The target is a homing endonuclease from Glomeraceae.

Target sequence: MTRTYPCLTLLHSIWYLNGSKVIPASIFEDLTPVALALWAQGDGTKRNRGFTFNTQCFTLQQAVLLLNVLHIKFGLDCTIYYDRGKPLVHVRSNSMSTFRAIVYPYFHPSMLYKLQ

Starting design, a 68-residue minibinder: MSAIEKFGIRRLKKALKKLRKKHGNNPKKIEELIFQFDMIILFLKKAGKYKEKEAEKVFDYAEKYLIN

Computed backbone of the complex, before any changes:
Amino acid sequence: MTRTYPCLTLLHSIWYLNGSKVIPASIFEDLTPVALALWAQGDGTKRNRGFTFNTQCFTLQQAVLLLNVLHIKFGLDCTIYYDRGKPLVHVRSNSMSTFRAIVYPYFHPSMLYKLQ
Amino acid sequence: MSAIEKFGIRRLKKALKKLRKKHGNNPKKIEELIFQFDMIILFLKKAGKYKEKEAEKVFDYAEKYLIN
């Protein structure tokens, strides 16, 4: 199975398949620790300081909504980082220990380099 | 109304004033702000354990990115 786009994830596929510009309330339940780990492995990039989800295909409103879910549900301090005019959700370095603890149990060993 | 709902509505009213001052009566921006705040209130209710100080931070981020 080949990757076709940087935004193609379980969560992205759900939203885009419906054609909706609005993230549904079910995202709060759907973004489980397992789903977060899958999203991080598929669309995440380790940075020198923190971790960035490649969310270029989302609007600013959608990126902010996702940031709020990460904060409220998982206690992750995130910011919006712009790459070529597109908003990305960035987990700040002060939340990396919490982030790793949440997703580590569900990371494939070959992907652990993204958490270092 | 729950305490978090009352708090969220209070924050929305303040945010709408800031939005109108900076961007005027832009219907799309107003709708997006109301929707975002409604979702934040819903998520905080679902979480059930949110302190008012932590809720302030969540609403602060929404204002920062949506009003600028």

Every structure here is generated by a model and every effect on binding is predicted from those structures, so nothing has been measured.

Should Q36D in the binder be considered a gain-of-binding variant? Yes, it is predicted to gain binding over the starting design. Q36, on the binder's second helix, rests against the target's V64 and L65. The shorter aspartate gives up V64, keeps L65, and both touches and hydrogen bonds to the target's Q61. The binder's L66 also comes into contact with Q61. A carboxylate is a good acceptor for a glutamine's amide, so this polar pairing may be what helps. Q36D is carried forward as the running best.

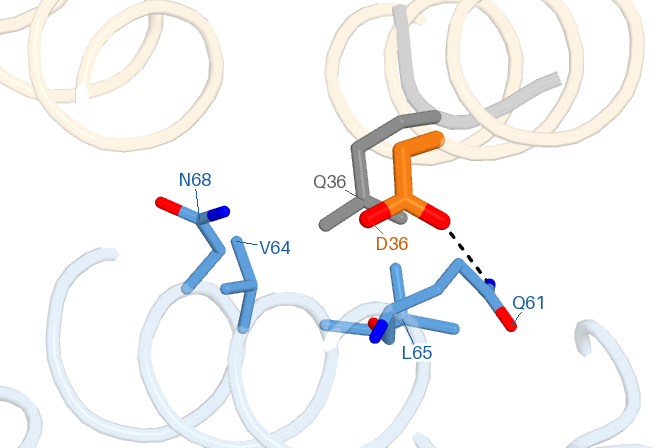
Q36D beside the target's Q61, V64, L65 and N68, with the old side chain in gray, the new one in orange and target residues in blue. In every panel, a dashed line is a polar contact in that particular model; the discussion ignores those that don't recur across predictions.

What's the verdict on L66V? Unfavorable, with much weaker predicted binding. L66, near the end of the binder's third helix, leans on the target's Q61, while valine makes no lasting contact. The binder's L42 picks up the target's A25, but its E32, M39 and F43 lose the target's Q61, A25 and L65, respectively. Valine is shorter than leucine and less comfortable in a helix, and either property could unsettle the fit. L66 stays.

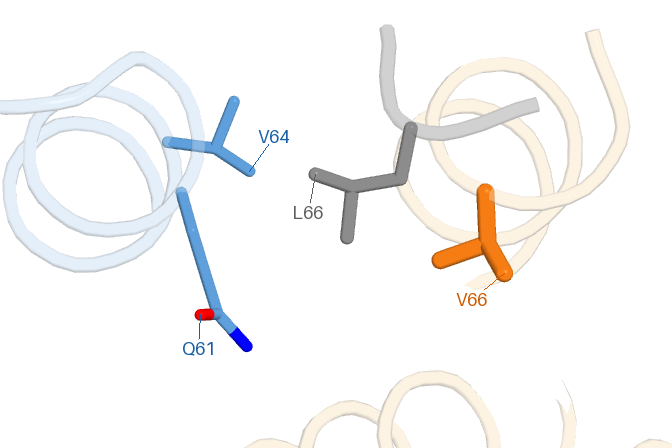
L66V, shown with the target's Q61 and V64.

What's the binding verdict on K46Y? Unfavorable: far weaker binding is predicted. On the second helix, K46 lies against the target's F28 and E29 and forms a salt bridge with that glutamate. Tyrosine replaces a flexible, positively charged chain with a neutral ring that cannot form such a bridge. That is a plausible cost, although the variant cannot be placed reliably on the target, so its contacts are unknown. The running best keeps K46.

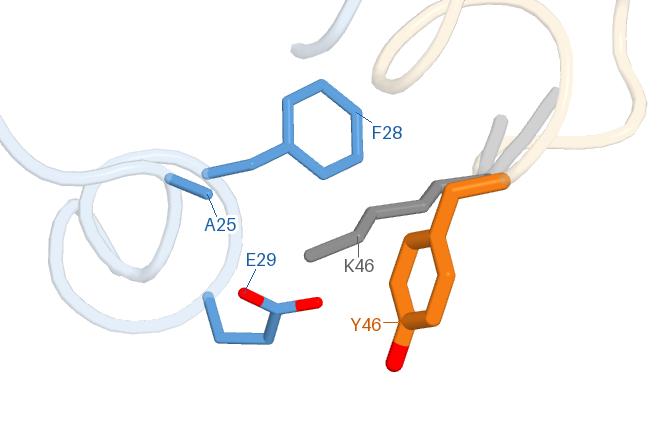
K46Y laid onto the earlier design's pose, near the target's A25, F28 and E29.

Should A47Q be considered a gain-of-binding variant? No, it is expected to lose a great deal of binding. A47, also on the second helix, only grazes the target's F28 and I72. The glutamine variant yields no trustworthy arrangement of the complex, so any explanation is a guess, but a longer, polar side chain may simply not fit beside those hydrophobic residues. A light contact need not mean there is room to spare. The change is dropped.

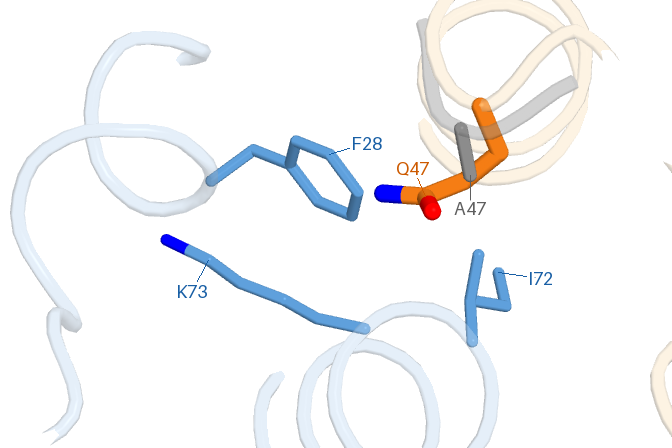
A47Q superimposed on the earlier design's pose, with the target's F28, I72 and K73.

What's the verdict on I40A? Neutral, with predicted binding about unchanged. I40 sits midway along the second helix against the target's N68, and alanine only brushes N68 and I72. The surroundings shuffle: the binder's F35, Y61 and L66 gain the target's L65, H71 and L60, respectively, while its F43 loses L65 and its V58 loses H71. Either the isoleucine contributes little or these shifts make up for it. I40 is retained.

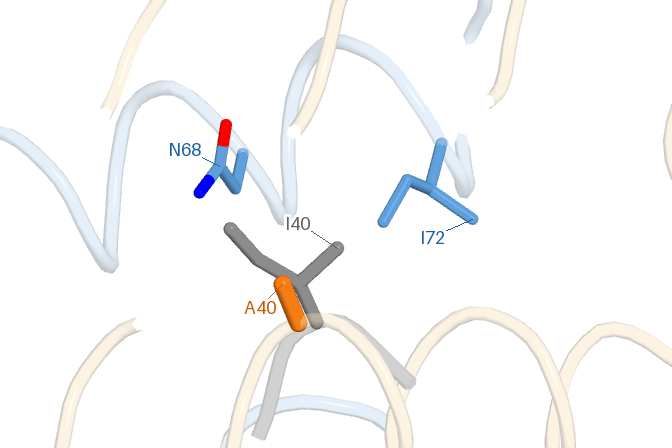
I40A next to the target's N68 and I72.

What's the binding verdict on M39T? Unfavorable: computed binding is much weaker. M39 reaches from the second helix to the target's A25 and L65, a nonpolar spot well suited to a long, pliable side chain. With threonine, the model is unsure where the binder sits. Threonine is short, branched and partly polar, so it probably cannot fill the same space. The methionine stays.

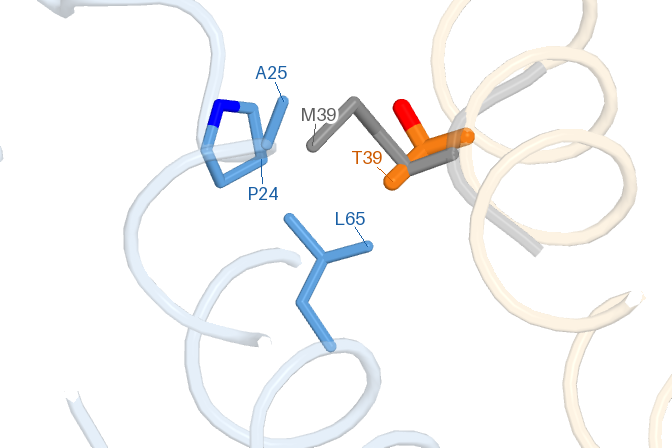
M39T among the target's P24, A25 and L65.

Does A62T count as a gain-of-binding variant? Yes, it gains binding in the prediction. A62, on the third helix, is only just within reach of the target's V64 and N68. Threonine settles against V64 and hydrogen bonds to N68. Its methyl and hydroxyl groups seem well matched to a site where a hydrophobic residue lies next to an amide. A62T joins Q36D in the running best.

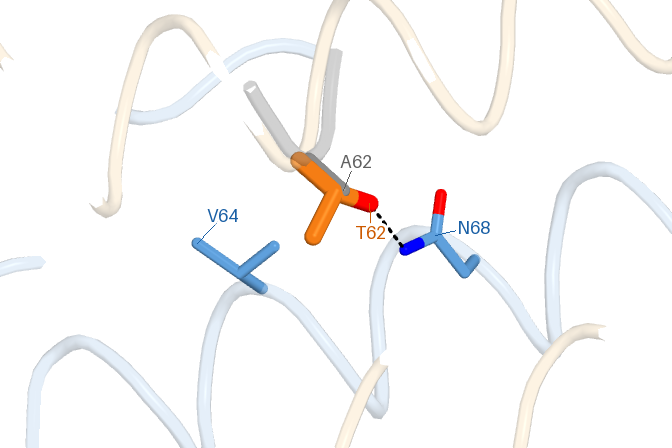
A62T with the target's V64 and N68.

What's the verdict on K46F? Unfavorable, with far weaker modelled binding. Phenylalanine keeps the lysine's contact with the target's F28 but loses E29, salt bridge included. Both aromatic replacements at this binder position fare badly, which suggests that covering F28 is not enough and that the lysine's charge, perhaps along with its flexibility, matters. K46 remains.

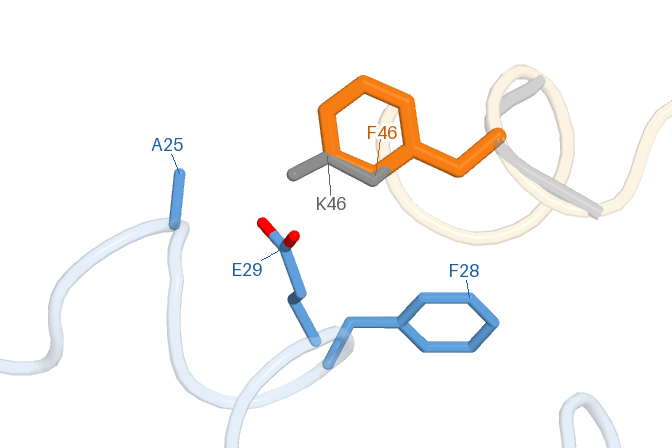
K46F alongside the target's A25, F28 and E29.

What's the binding verdict on Y61F? Indifferent: no real change is predicted. In the running best, Y61 on the third helix skims the target's D77, C78 and R92. Without its hydroxyl, the ring lies on the target's L67 and T79 instead. The binder's Y65 trades a hydrogen bond to the target's I80 backbone for one to T79, while the binder's F35 gains the target's L65 and its V58 loses H71. The gains and losses appear to cancel, and this step leaves Y61 in place.

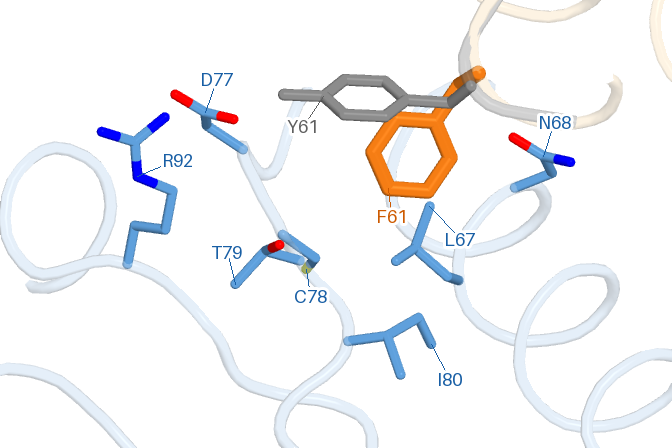
Y61F surrounded by the target's L67, N68, D77, C78, T79, I80 and R92.

Should L44Y be considered a gain-of-binding variant? Yes, it is predicted to bind more strongly. Leucine and tyrosine at this second-helix position both touch the target's I72, so the direct contact does not explain the result. The differences lie elsewhere. The binder's A47 now sits firmly against the target's F28, and its Y61 meets the target's L67 and hydrogen bonds to N68, while its V58 lets go of N68 and I72. The larger ring may seat the helices a little differently. L44Y is carried forward with Q36D and A62T.

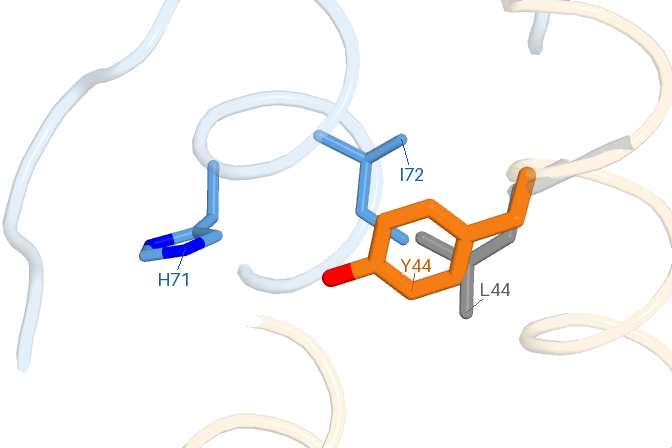
L44Y near the target's H71 and I72.

What's the verdict on I40W? Unfavorable, with a large drop in predicted binding. Tryptophan keeps the isoleucine's contact with the target's N68 and adds L65. The binder's V58 also regains the target's N68 and I72, hydrogen bonding to N68 through its backbone. In exchange, the binder's M39 loses the target's A25, its F43 loses I27, and its Y61 loses the hydrogen bond to N68. Since alanine is tolerated here in an earlier step, the likely problem is bulk pushing neighbors out of place. The change is not kept.

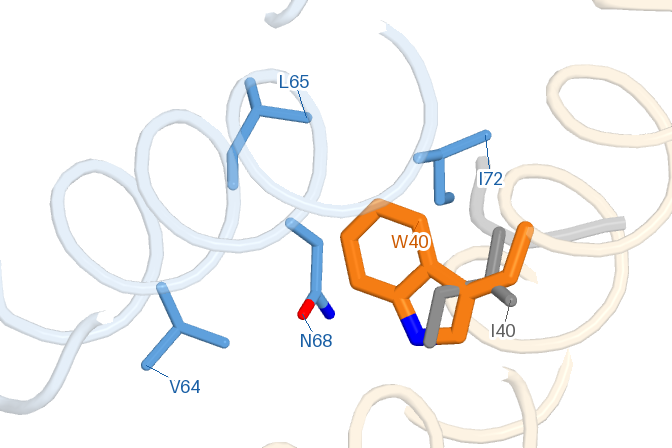
I40W with the target's V64, L65, N68 and I72.

What's the binding verdict on I40H? Unfavorable: weaker binding is expected. Histidine touches the target's L65 as well as N68, and forms a hydrogen bond to N68 that isoleucine cannot. The binder's V58 gains the target's N68 and I72, and its L66 gains L60. However, the binder's Y61 loses both the target's L67 and its own bond to N68. A ring at position 40 again seems to disturb its neighbors, with the smaller ring costing less. I40 stays.

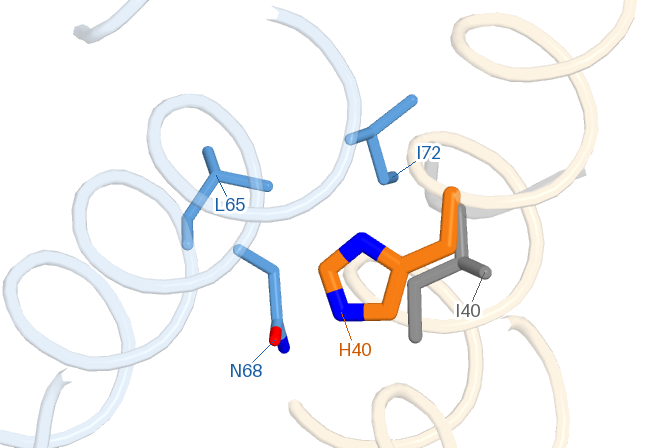
I40H beside the target's L65, N68 and I72.

Is F43A a gain-of-binding variant? No, it loses binding in the model. F43 projects from the second helix into a hydrophobic patch formed by the target's I27, F28, L65, V69 and I72. Alanine reaches only F28 and I72. The binder's F35 picks up the target's L65, but its A47 slips off F28. A methyl group most likely leaves too much of this greasy surface uncovered. The running best keeps F43.

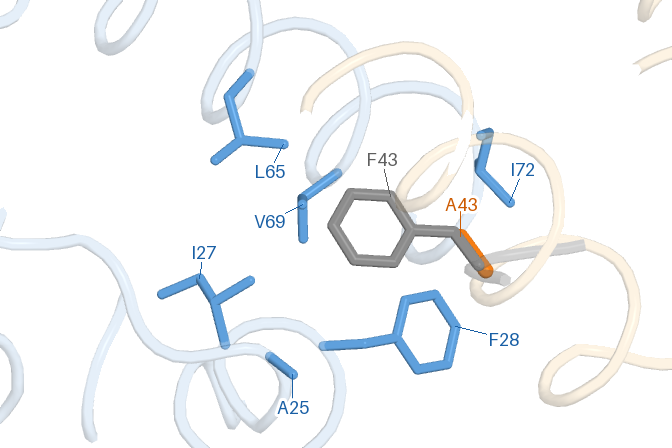
F43A amid the target's A25, I27, F28, L65, V69 and I72.

What's the verdict on Y65L? Neutral, as computed binding hardly moves. Y65, on the binder's third helix, lies against the target's V64 and I80 and hydrogen bonds to T79 and the I80 backbone. Leucine preserves the nonpolar contacts without those bonds. The binder's Y61 then meets the target's T79 and takes over the bond to the I80 backbone, abandoning its bond to N68, and the binder's K46 adds one to the backbone of the target's A25. This compensation may be why the loss is tolerated. Y65 is retained.

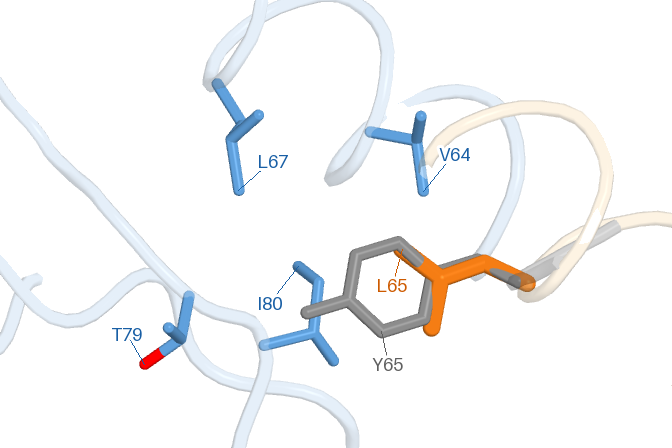
The binder's Y65L with the target's V64, L67, T79 and I80.

What's the binding verdict on V58K? Unfavorable: predicted binding falls sharply. V58, on the third helix, touches the target's H71, and lysine reaches both H71 and N68. Yet the binder's A47 loses the target's F28, and its Y61 loses L67 and the hydrogen bond to N68. These are the very contacts that arrive with L44Y, so a long, charged side chain here may undo that arrangement. The change is dropped.

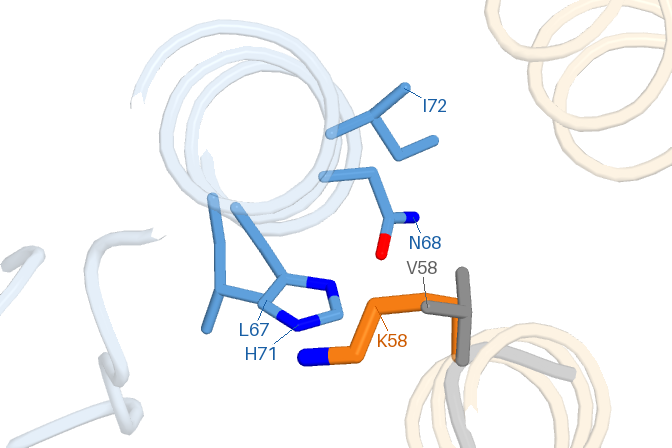
V58K near the target's L67, N68, H71 and I72.

Should V58H be considered a gain-of-binding variant? No, it is predicted to lose binding by a wide margin. Where valine touches only the target's H71, histidine contacts N68, H71 and I72 and hydrogen bonds to N68 and H71. The binder's L66 also gains the target's L60. As with lysine, though, the binder's Y61 loses the target's L67 and its bond to N68. A larger polar residue here appears to disrupt more than its new bonds repay. V58 stays.

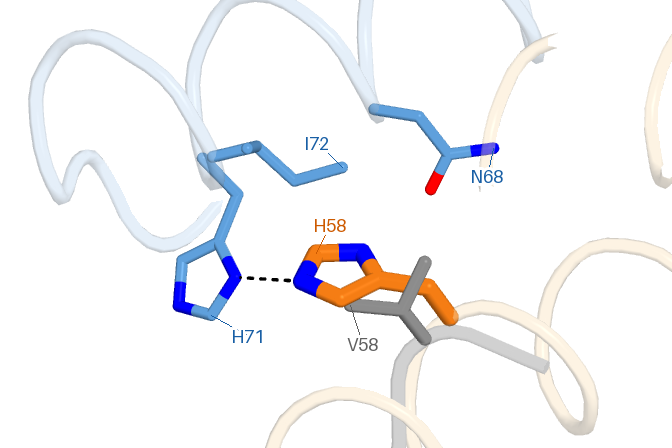
V58H next to the target's N68, H71 and I72.

The best design in this series combines Q36D, L44Y and A62T. It is predicted to bind far better than the starting design, and its interface is modelled with confidence.

Final sequence: MSAIEKFGIRRLKKALKKLRKKHGNNPKKIEELIFDFDMIILFYKKAGKYKEKEAEKVFDYTEKYLIN

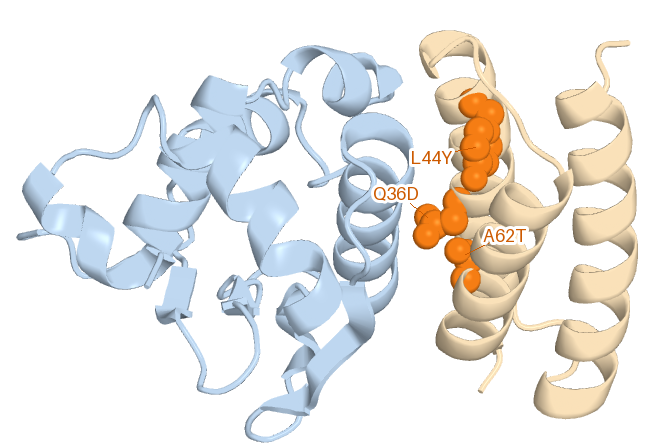
The whole final complex, with the target in pale blue, the binder in pale orange and the side chains that differ from the start as orange spheres.

So what does this target want from a binder? On the second helix, the predictions favor substantial hydrophobic side chains at the center: F43 in the patch around the target's F28, L65 and I72, and a long, flexible M39 against the target's A25 and L65. Charged partners flank them, with the binder's K46 pairing with the target's E29 and its D36 hydrogen bonding to Q61. Tyrosine is preferred to leucine at binder position 44, beside the target's I72.

On the third helix, they favor threonine at position 62 for the target's V64 and N68, a compact valine at 58 by the target's H71, and leucine at 66 to reach the target's Q61. Binder positions 61 and 65 are more forgiving, each separately accepting a sizeable nonpolar replacement for tyrosine.

They argue against shortening the binder's side chains at 39, 43 or 66, trading K46 for an aromatic, putting a ring at 40, or placing larger polar residues at 47 or 58. Around the target's N68 especially, a new contact is best judged together with the contacts it displaces.